Tuning a nanobody against the sulfurtransferase GlpE

The surface this nanobody covers on GlpE, a bacterial thiosulfate sulfurtransferase, runs from the end of a helix along the following loop and onto neighbouring helices and strands. It mixes charged side chains, exposed backbone and small nonpolar patches.

Target sequence: MAKNHSPRFLEIVNSAKSRVPECTVQDVKSRRDKGEEFILIDVREDKEFNKGRIPGAIHLGKGIIERDVEQLVPDTSTLLILYCGGGFRSALAADNLQTMGYTNVISMDGGFSGWKSADYEIETE

Starting nanobody: QLQLVESGGGLVQAGGSMRLSCAASRNVNDYIVGWHRQAPGKQRELVAKIFREFTNYADSVKGRFTISRDNTKNTVYLQMNSLKVEDTAVYYCAAVPRGSRDPYWGQGTQVTVSS

Residues are numbered sequentially along each chain, not by an antibody scheme. All structures and binding effects here are computed, not measured.

At the start, the binder's CDR1 loop lies against target Arg19 to Pro21, its CDR2 reaches from that stretch to target Arg31 and Ile106, and its CDR3 meets target Arg19 and the helix carrying Asp95. Each candidate is made from, and compared with, the working design, meaning the best so far.

True or false: N56F with R101H strengthens predicted binding?

Result: False; predicted binding gets weaker. In CDR2, Phe56 rests against target Glu22 and Asp109, where asparagine only grazed Glu22. In CDR3, His101 gives up arginine's salt bridge to target Asp95 and hydrogen bond to Asn96, and hardly reaches Arg19. The losses may outweigh the gain, but this pair alone cannot separate them.

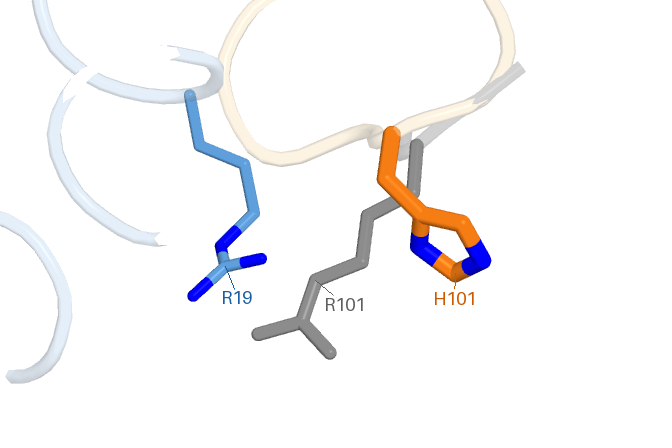
R101H near target Arg19, with the old binder laid onto the new pose, the old side chain gray, the new one orange and the target blue. In every panel, a dashed line is a polar contact in that particular model; the discussion ignores those that don't recur across predictions.

Is predicted binding stronger or weaker with F54S?

Result: Much weaker. The binder's Phe54, in CDR2, lies against target Cys23 and Ile106, whereas serine only brushes Glu22. The neighbouring salt bridge from binder Glu53 to target Arg31 also goes. A small polar group probably cannot cover this nonpolar patch.

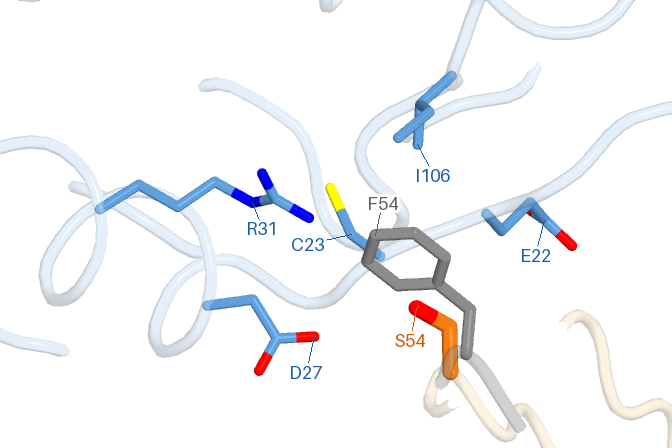
F54S among target Glu22, Cys23, Arg31 and Ile106.

Would you expect R101H on its own to make the modelled binding tighter or looser?

Result: Far looser. His101 touches and hydrogen-bonds to target Arg19, but the links to target Asp95 and Asn96 are gone. Histidine is shorter than arginine and usually neutral, which may explain the loss. The setback is milder when N56F is present too, suggesting that a ring at binder position 56 offers some compensation.

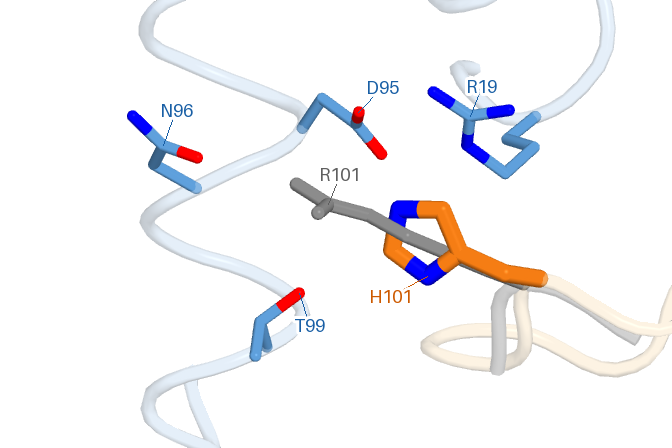
R101H with target Arg19, Asp95, Asn96 and Thr99.

True or false: G99Y together with R101Y improves computed affinity?

Result: False; computed affinity falls sharply. In CDR3, Gly99 only skims target Gln98 and Thr99, while Tyr99 leans on target Gly101. The binder's Tyr101 lies against target Arg19 and Thr99 but lacks arginine's salt bridge and hydrogen bond. Added aromatic surface does not appear to replace those polar links.

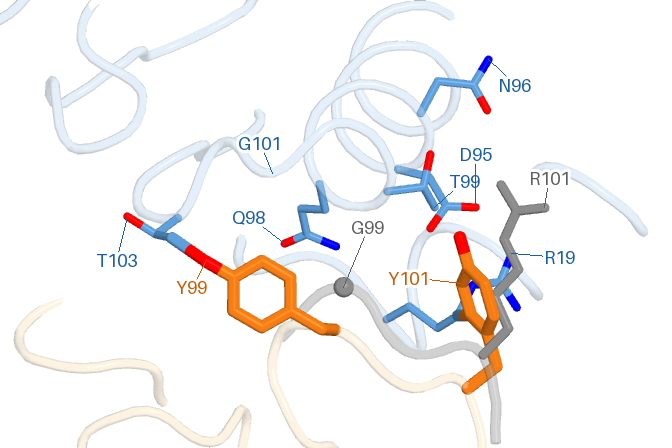
G99Y and R101Y with target Arg19, Asp95, Asn96, Thr99 and Gly101.

Pick the word for the E53D candidate's predicted binding: stronger or weaker?

Result: Stronger, and E53D enters the working design. Both acids at this CDR2 position form a salt bridge with target Arg31, but aspartate is one carbon shorter. Around it, binder Phe51 gains target Ile106, binder Arg52 hydrogen-bonds to target Asn104, and binder Phe54 meets target Arg31. The shorter link plausibly seats the loop more snugly, although binder Leu46 leaves target Ser18 and binder Arg101 loses its bond to target Asn96.

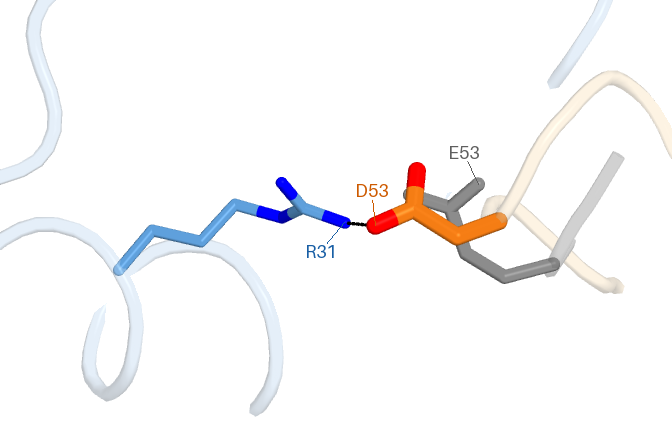
E53D beside target Arg31.

Can you say whether R101K is predicted to bind more tightly or more loosely than the working design?

Result: More loosely. Lysine keeps the positive charge and the contact with target Arg19, yet makes no salt bridge to target Asp95. Charge alone seems insufficient here, and the reach and flat shape of arginine's guanidinium group may matter too.

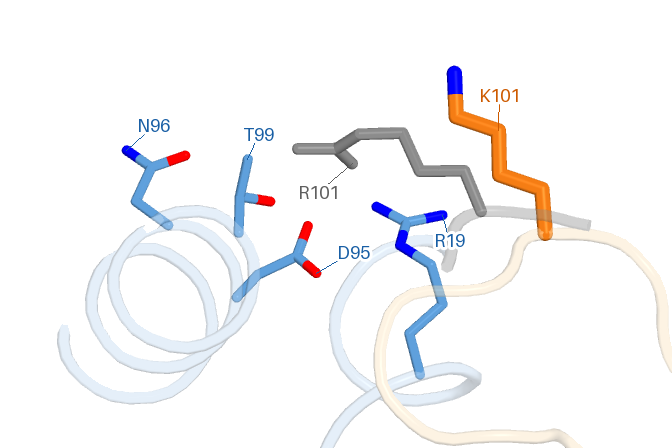
R101K with target Arg19, Asp95, Asn96 and Thr99.

True or false: S100D plus R101L tightens the modelled binding?

Result: False; modelled binding is far weaker. Binder position 100, in CDR3, only grazes target Arg19 as either serine or aspartate. Leu101 has no lasting contact, where arginine engaged target Arg19 and Asp95. That makes leucine the likelier cause, though the mutations are not separated.

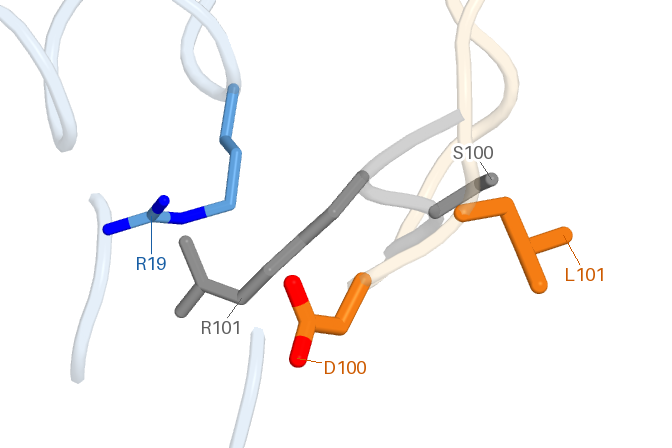
S100D and R101L near target Arg19, with the old binder laid onto the new pose.

Stronger or weaker: which describes predicted binding with F51I?

Result: Much weaker. The binder's Phe51, in CDR2, spans target Pro21 and Ile106. With isoleucine the binder cannot be placed reliably, so its new contacts are unknown. Aromatic rings often stack well on proline, and a branched aliphatic side chain may be a poor substitute.

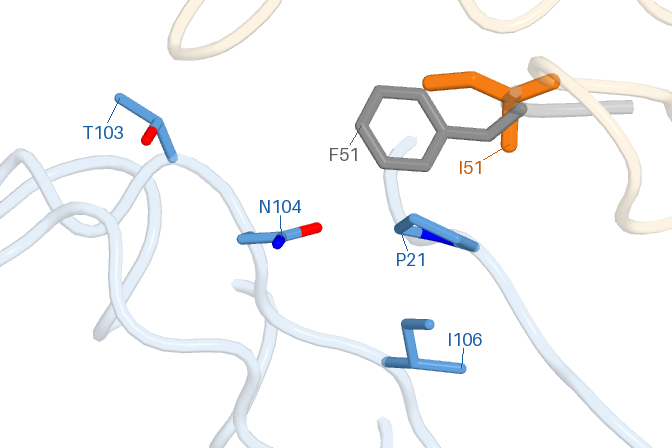
F51I with target Pro21, Thr103, Asn104 and Ile106.

Would K49V with N56Q be expected to hold the target more tightly or more loosely?

Result: Far more loosely, by prediction. In CDR2 of the working design, Lys49 hydrogen-bonds to the backbone of target Lys17 and Val20 and forms a salt bridge with Glu22. Binder Asn56 now hydrogen-bonds to target Glu22 and Asp109. The candidate has no dependable bound arrangement. Valine cannot supply lysine's polar links, but either mutation could contribute.

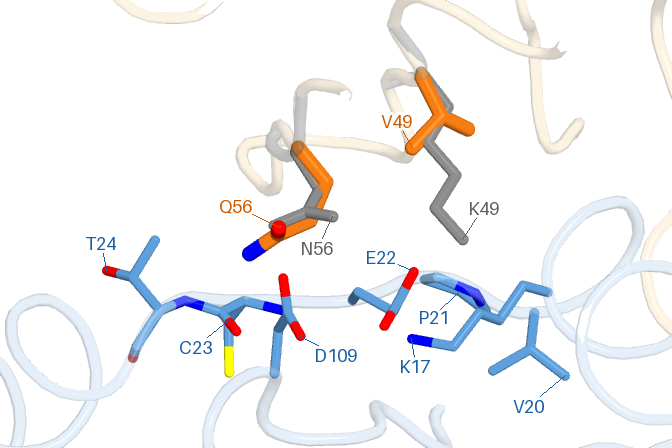
K49V and N56Q near target Lys17, Val20, Glu22 and Asp109, with the candidate laid onto the earlier design's pose.

True or false: F54Q raises predicted affinity?

Result: False; predicted affinity drops steeply. Binder Phe54 now nestles among target Cys23, Arg31, Leu79 and Ile106, while glutamine makes only glancing contacts. Its binder neighbours suffer too: Phe51, Arg52 and Asp53 lose their links to target Ile106, Asn104 and Arg31, respectively. As with serine, removing the ring seems to unsettle more of CDR2 than one position.

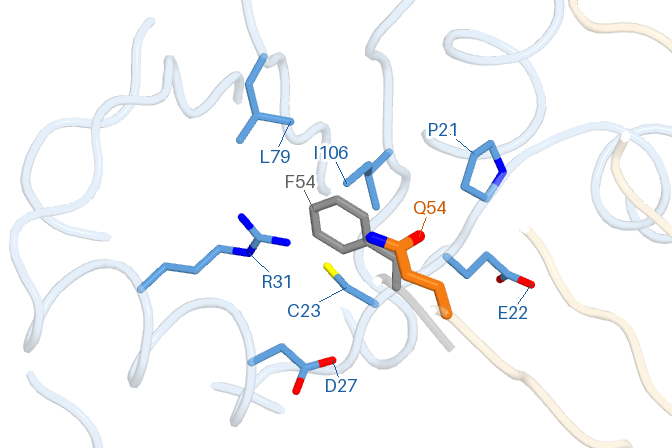
F54Q among target Cys23, Arg31, Leu79 and Ile106.

Does R52S make computed binding stronger or weaker?

Result: Much weaker. Serine loses arginine's hydrogen bond to target Asn104, and the binder shifts. Its Phe54 moves off target Arg31 and gains Glu22 and Thr24, its Asp53 loses the salt bridge, and its Phe51 leaves target Ile106. Arg52 may therefore help hold CDR2 in register.

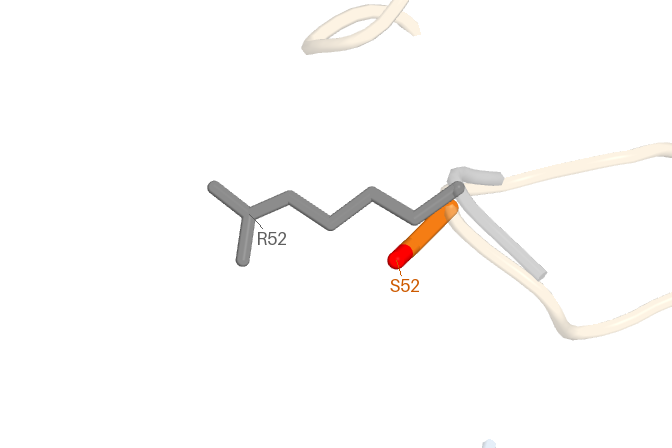
R52S, with the old binder laid onto the new pose and no target residue close enough to draw.

Could you tell whether F51Y with R101Q binds more tightly or more loosely in the prediction?

Result: More loosely. Binder Tyr51 keeps the ring's contacts with target Pro21 and Ile106 and adds a hydrogen bond to the backbone of Thr103. Binder Gln101 still touches target Arg19 but has no bridge to Asp95, and binder Arg52 lets go of target Asn104. Earlier candidates cast suspicion on R101Q, while tyrosine's own effect stays unknown.

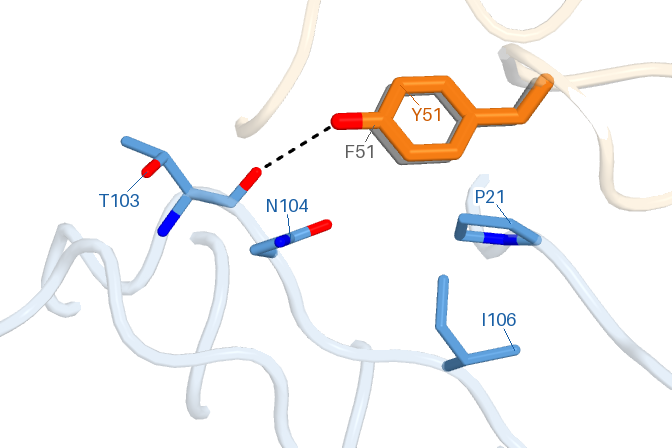
F51Y with target Pro21, Thr103, Asn104 and Ile106.

True or false: D53Q combined with R98T strengthens modelled binding?

Result: False; modelled binding weakens greatly. The binder's neutral Gln53 loses the salt bridge to target Arg31, and its Thr98, in CDR3, loses arginine's contact with target Thr103. Other CDR2 contacts with target Ile106, Leu79 and Asp109 also lapse. Both mutations remove an interaction, so neither can take the blame alone.

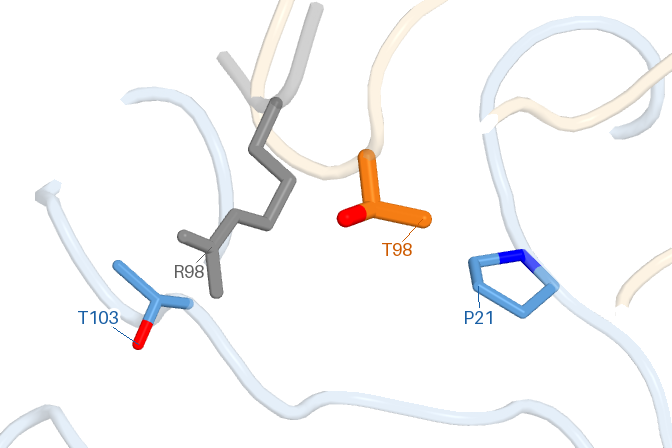
R98T near target Pro21 and Thr103.

Choose the word for predicted binding with N56H and R98N: stronger or weaker?

Result: Stronger, and both join E53D in the working design. Binder His56 gives up asparagine's hydrogen bond to target Glu22, keeps the one to Asp109, and lays its ring against both acids. Binder Asn98 retains the contact with target Thr103, bonds to its backbone and touches target Gln98. The backbone of binder Asp53 also gains a bond to target Arg31. Either mutation, or both, could supply the benefit.

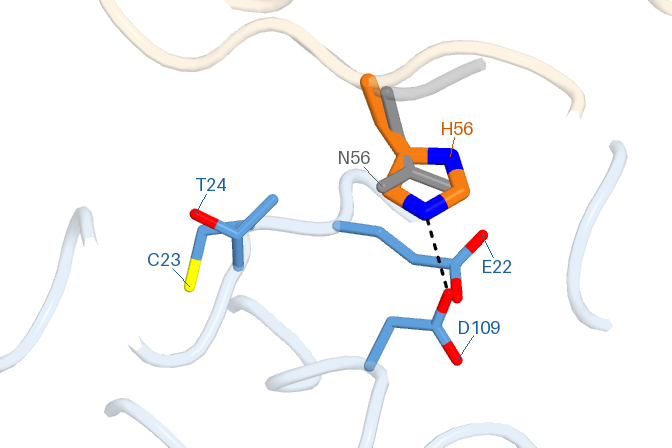
N56H with target Glu22, Cys23, Thr24 and Asp109.

Would you expect a tighter or looser computed hold from R101F?

Result: Looser. Phenylalanine rests on target Arg19 and Thr99 and removes the positive charge beside Arg19, while binder Ile32 gains target Val20. In this working design Arg101 shows no salt bridge to target Asp95, so the contacts do not explain the decline. That bridge is unlikely to be the whole reason arginine is preferred.

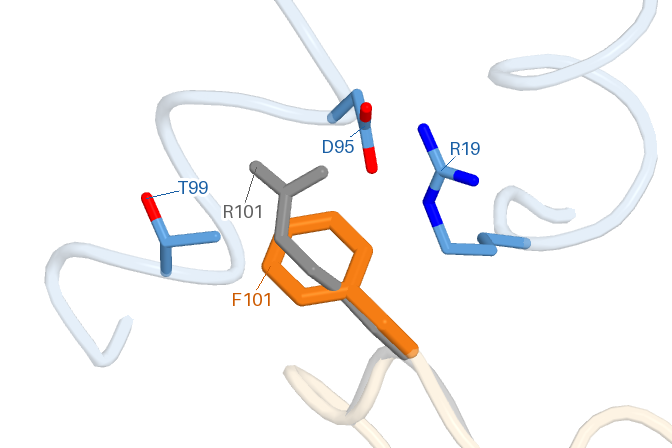
R101F with target Arg19, Asp95 and Thr99.

True or false: H56K improves predicted binding?

Result: False; predicted binding is much weaker. Lysine forms a salt bridge with target Asp109, but loses histidine's close fit against Glu22 and Asp109 and brings its charge near target Lys17. Hydrogen bonds from binder Arg52 and Asp53 also disappear. Repulsion and lost packing probably outweigh the new ion pair.

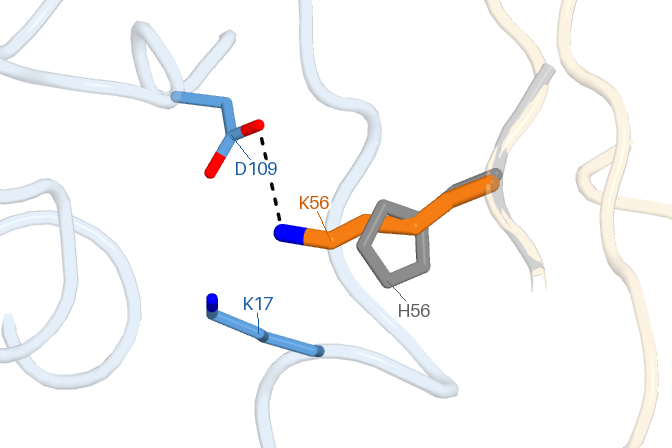
H56K near target Lys17 and Asp109, with the old binder laid onto the new pose.

Is the I32L candidate's modelled binding stronger or weaker?

Result: Stronger, so I32L is carried forward. In CDR1, isoleucine touches target Arg19 and Pro21, and leucine takes in Val20 as well. Branching farther from the backbone may let a side chain of the same size follow this stretch more closely. Meanwhile, binder Asn98 moves its hydrogen bond from the backbone of target Thr103 to that of Tyr102.

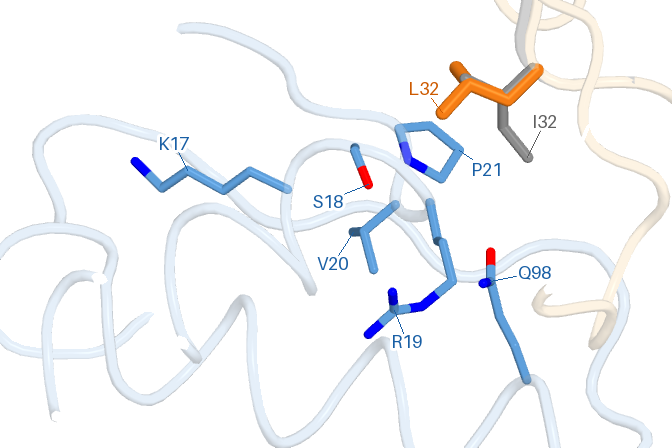
I32L beside target Arg19, Val20 and Pro21.

Can you judge whether R52L with D53R is predicted to bind more tightly or more loosely?

Result: More loosely. Binder Leu52 only brushes target Asn104, where arginine made a hydrogen bond. Binder Arg53 keeps its backbone bond to target Arg31 but replaces the salt bridge with neighbouring positive charges. Both changes look unfavorable, and their shares cannot be separated.

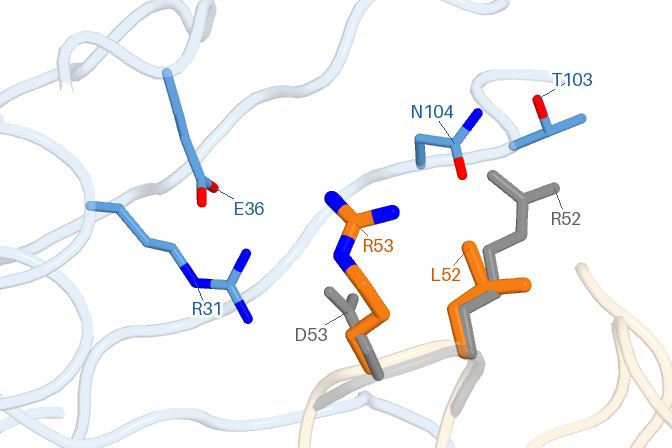
R52L and D53R with target Arg31, Glu36, Thr103 and Asn104.

True or false: T55S strengthens computed binding?

Result: False; computed binding is essentially unchanged, and the binder keeps Thr55. Either side chain at this CDR2 position only skims target Glu22 and Cys23, so threonine's methyl group appears to contribute little.

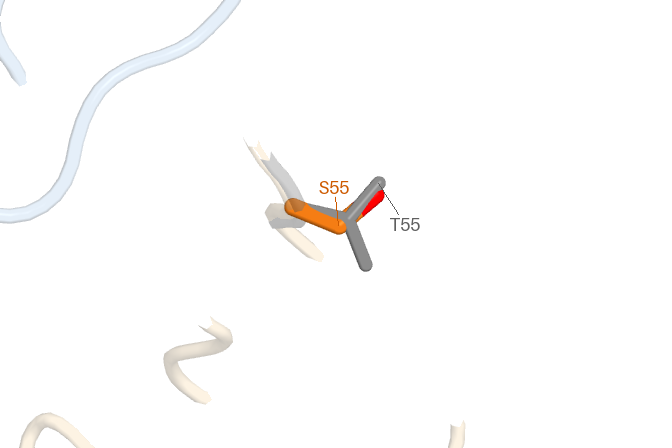
T55S, with no target residue close enough to draw.

The best design overall carries I32L, E53D, N56H and R98N. It is predicted to bind far better than the starting nanobody, and its interface is modelled with confidence.

Final sequence: QLQLVESGGGLVQAGGSMRLSCAASRNVNDYLVGWHRQAPGKQRELVAKIFRDFTHYADSVKGRFTISRDNTKNTVYLQMNSLKVEDTAVYYCAAVPNGSRDPYWGQGTQVTVSS

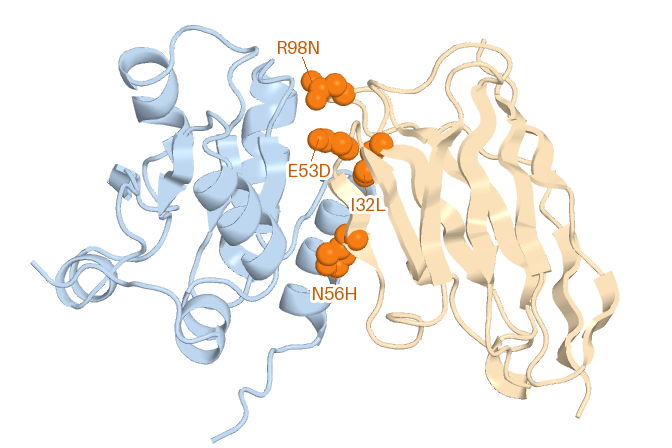
The whole final complex, with the target pale blue, the binder pale orange and the side chains that differ from the start as orange spheres.

The predictions favor a binder whose CDR2 carries much of the interface. They favor aromatic rings at binder positions 51 and 54, the first over target Pro21 and Ile106 and the second among target Cys23, Arg31, Leu79 and Ile106. Between them, binder Arg52 bonds to target Asn104, and a short acid at 53 pairs with target Arg31. Binder Lys49 grips the target backbone and Glu22, though its contribution is not isolated. Histidine at 56 against the target's acids and asparagine at 98 against its backbone are favored as a pair.

Elsewhere, the predictions prefer leucine at binder position 32, along target Arg19 to Pro21, and arginine at 101, where every candidate with a replacement fares worse even though arginine sits near a like charge. They advise against serine or glutamine at binder position 54, isoleucine at 51, serine at 52, combinations that remove the acid at 53, and lysine at 56, close to target Lys17.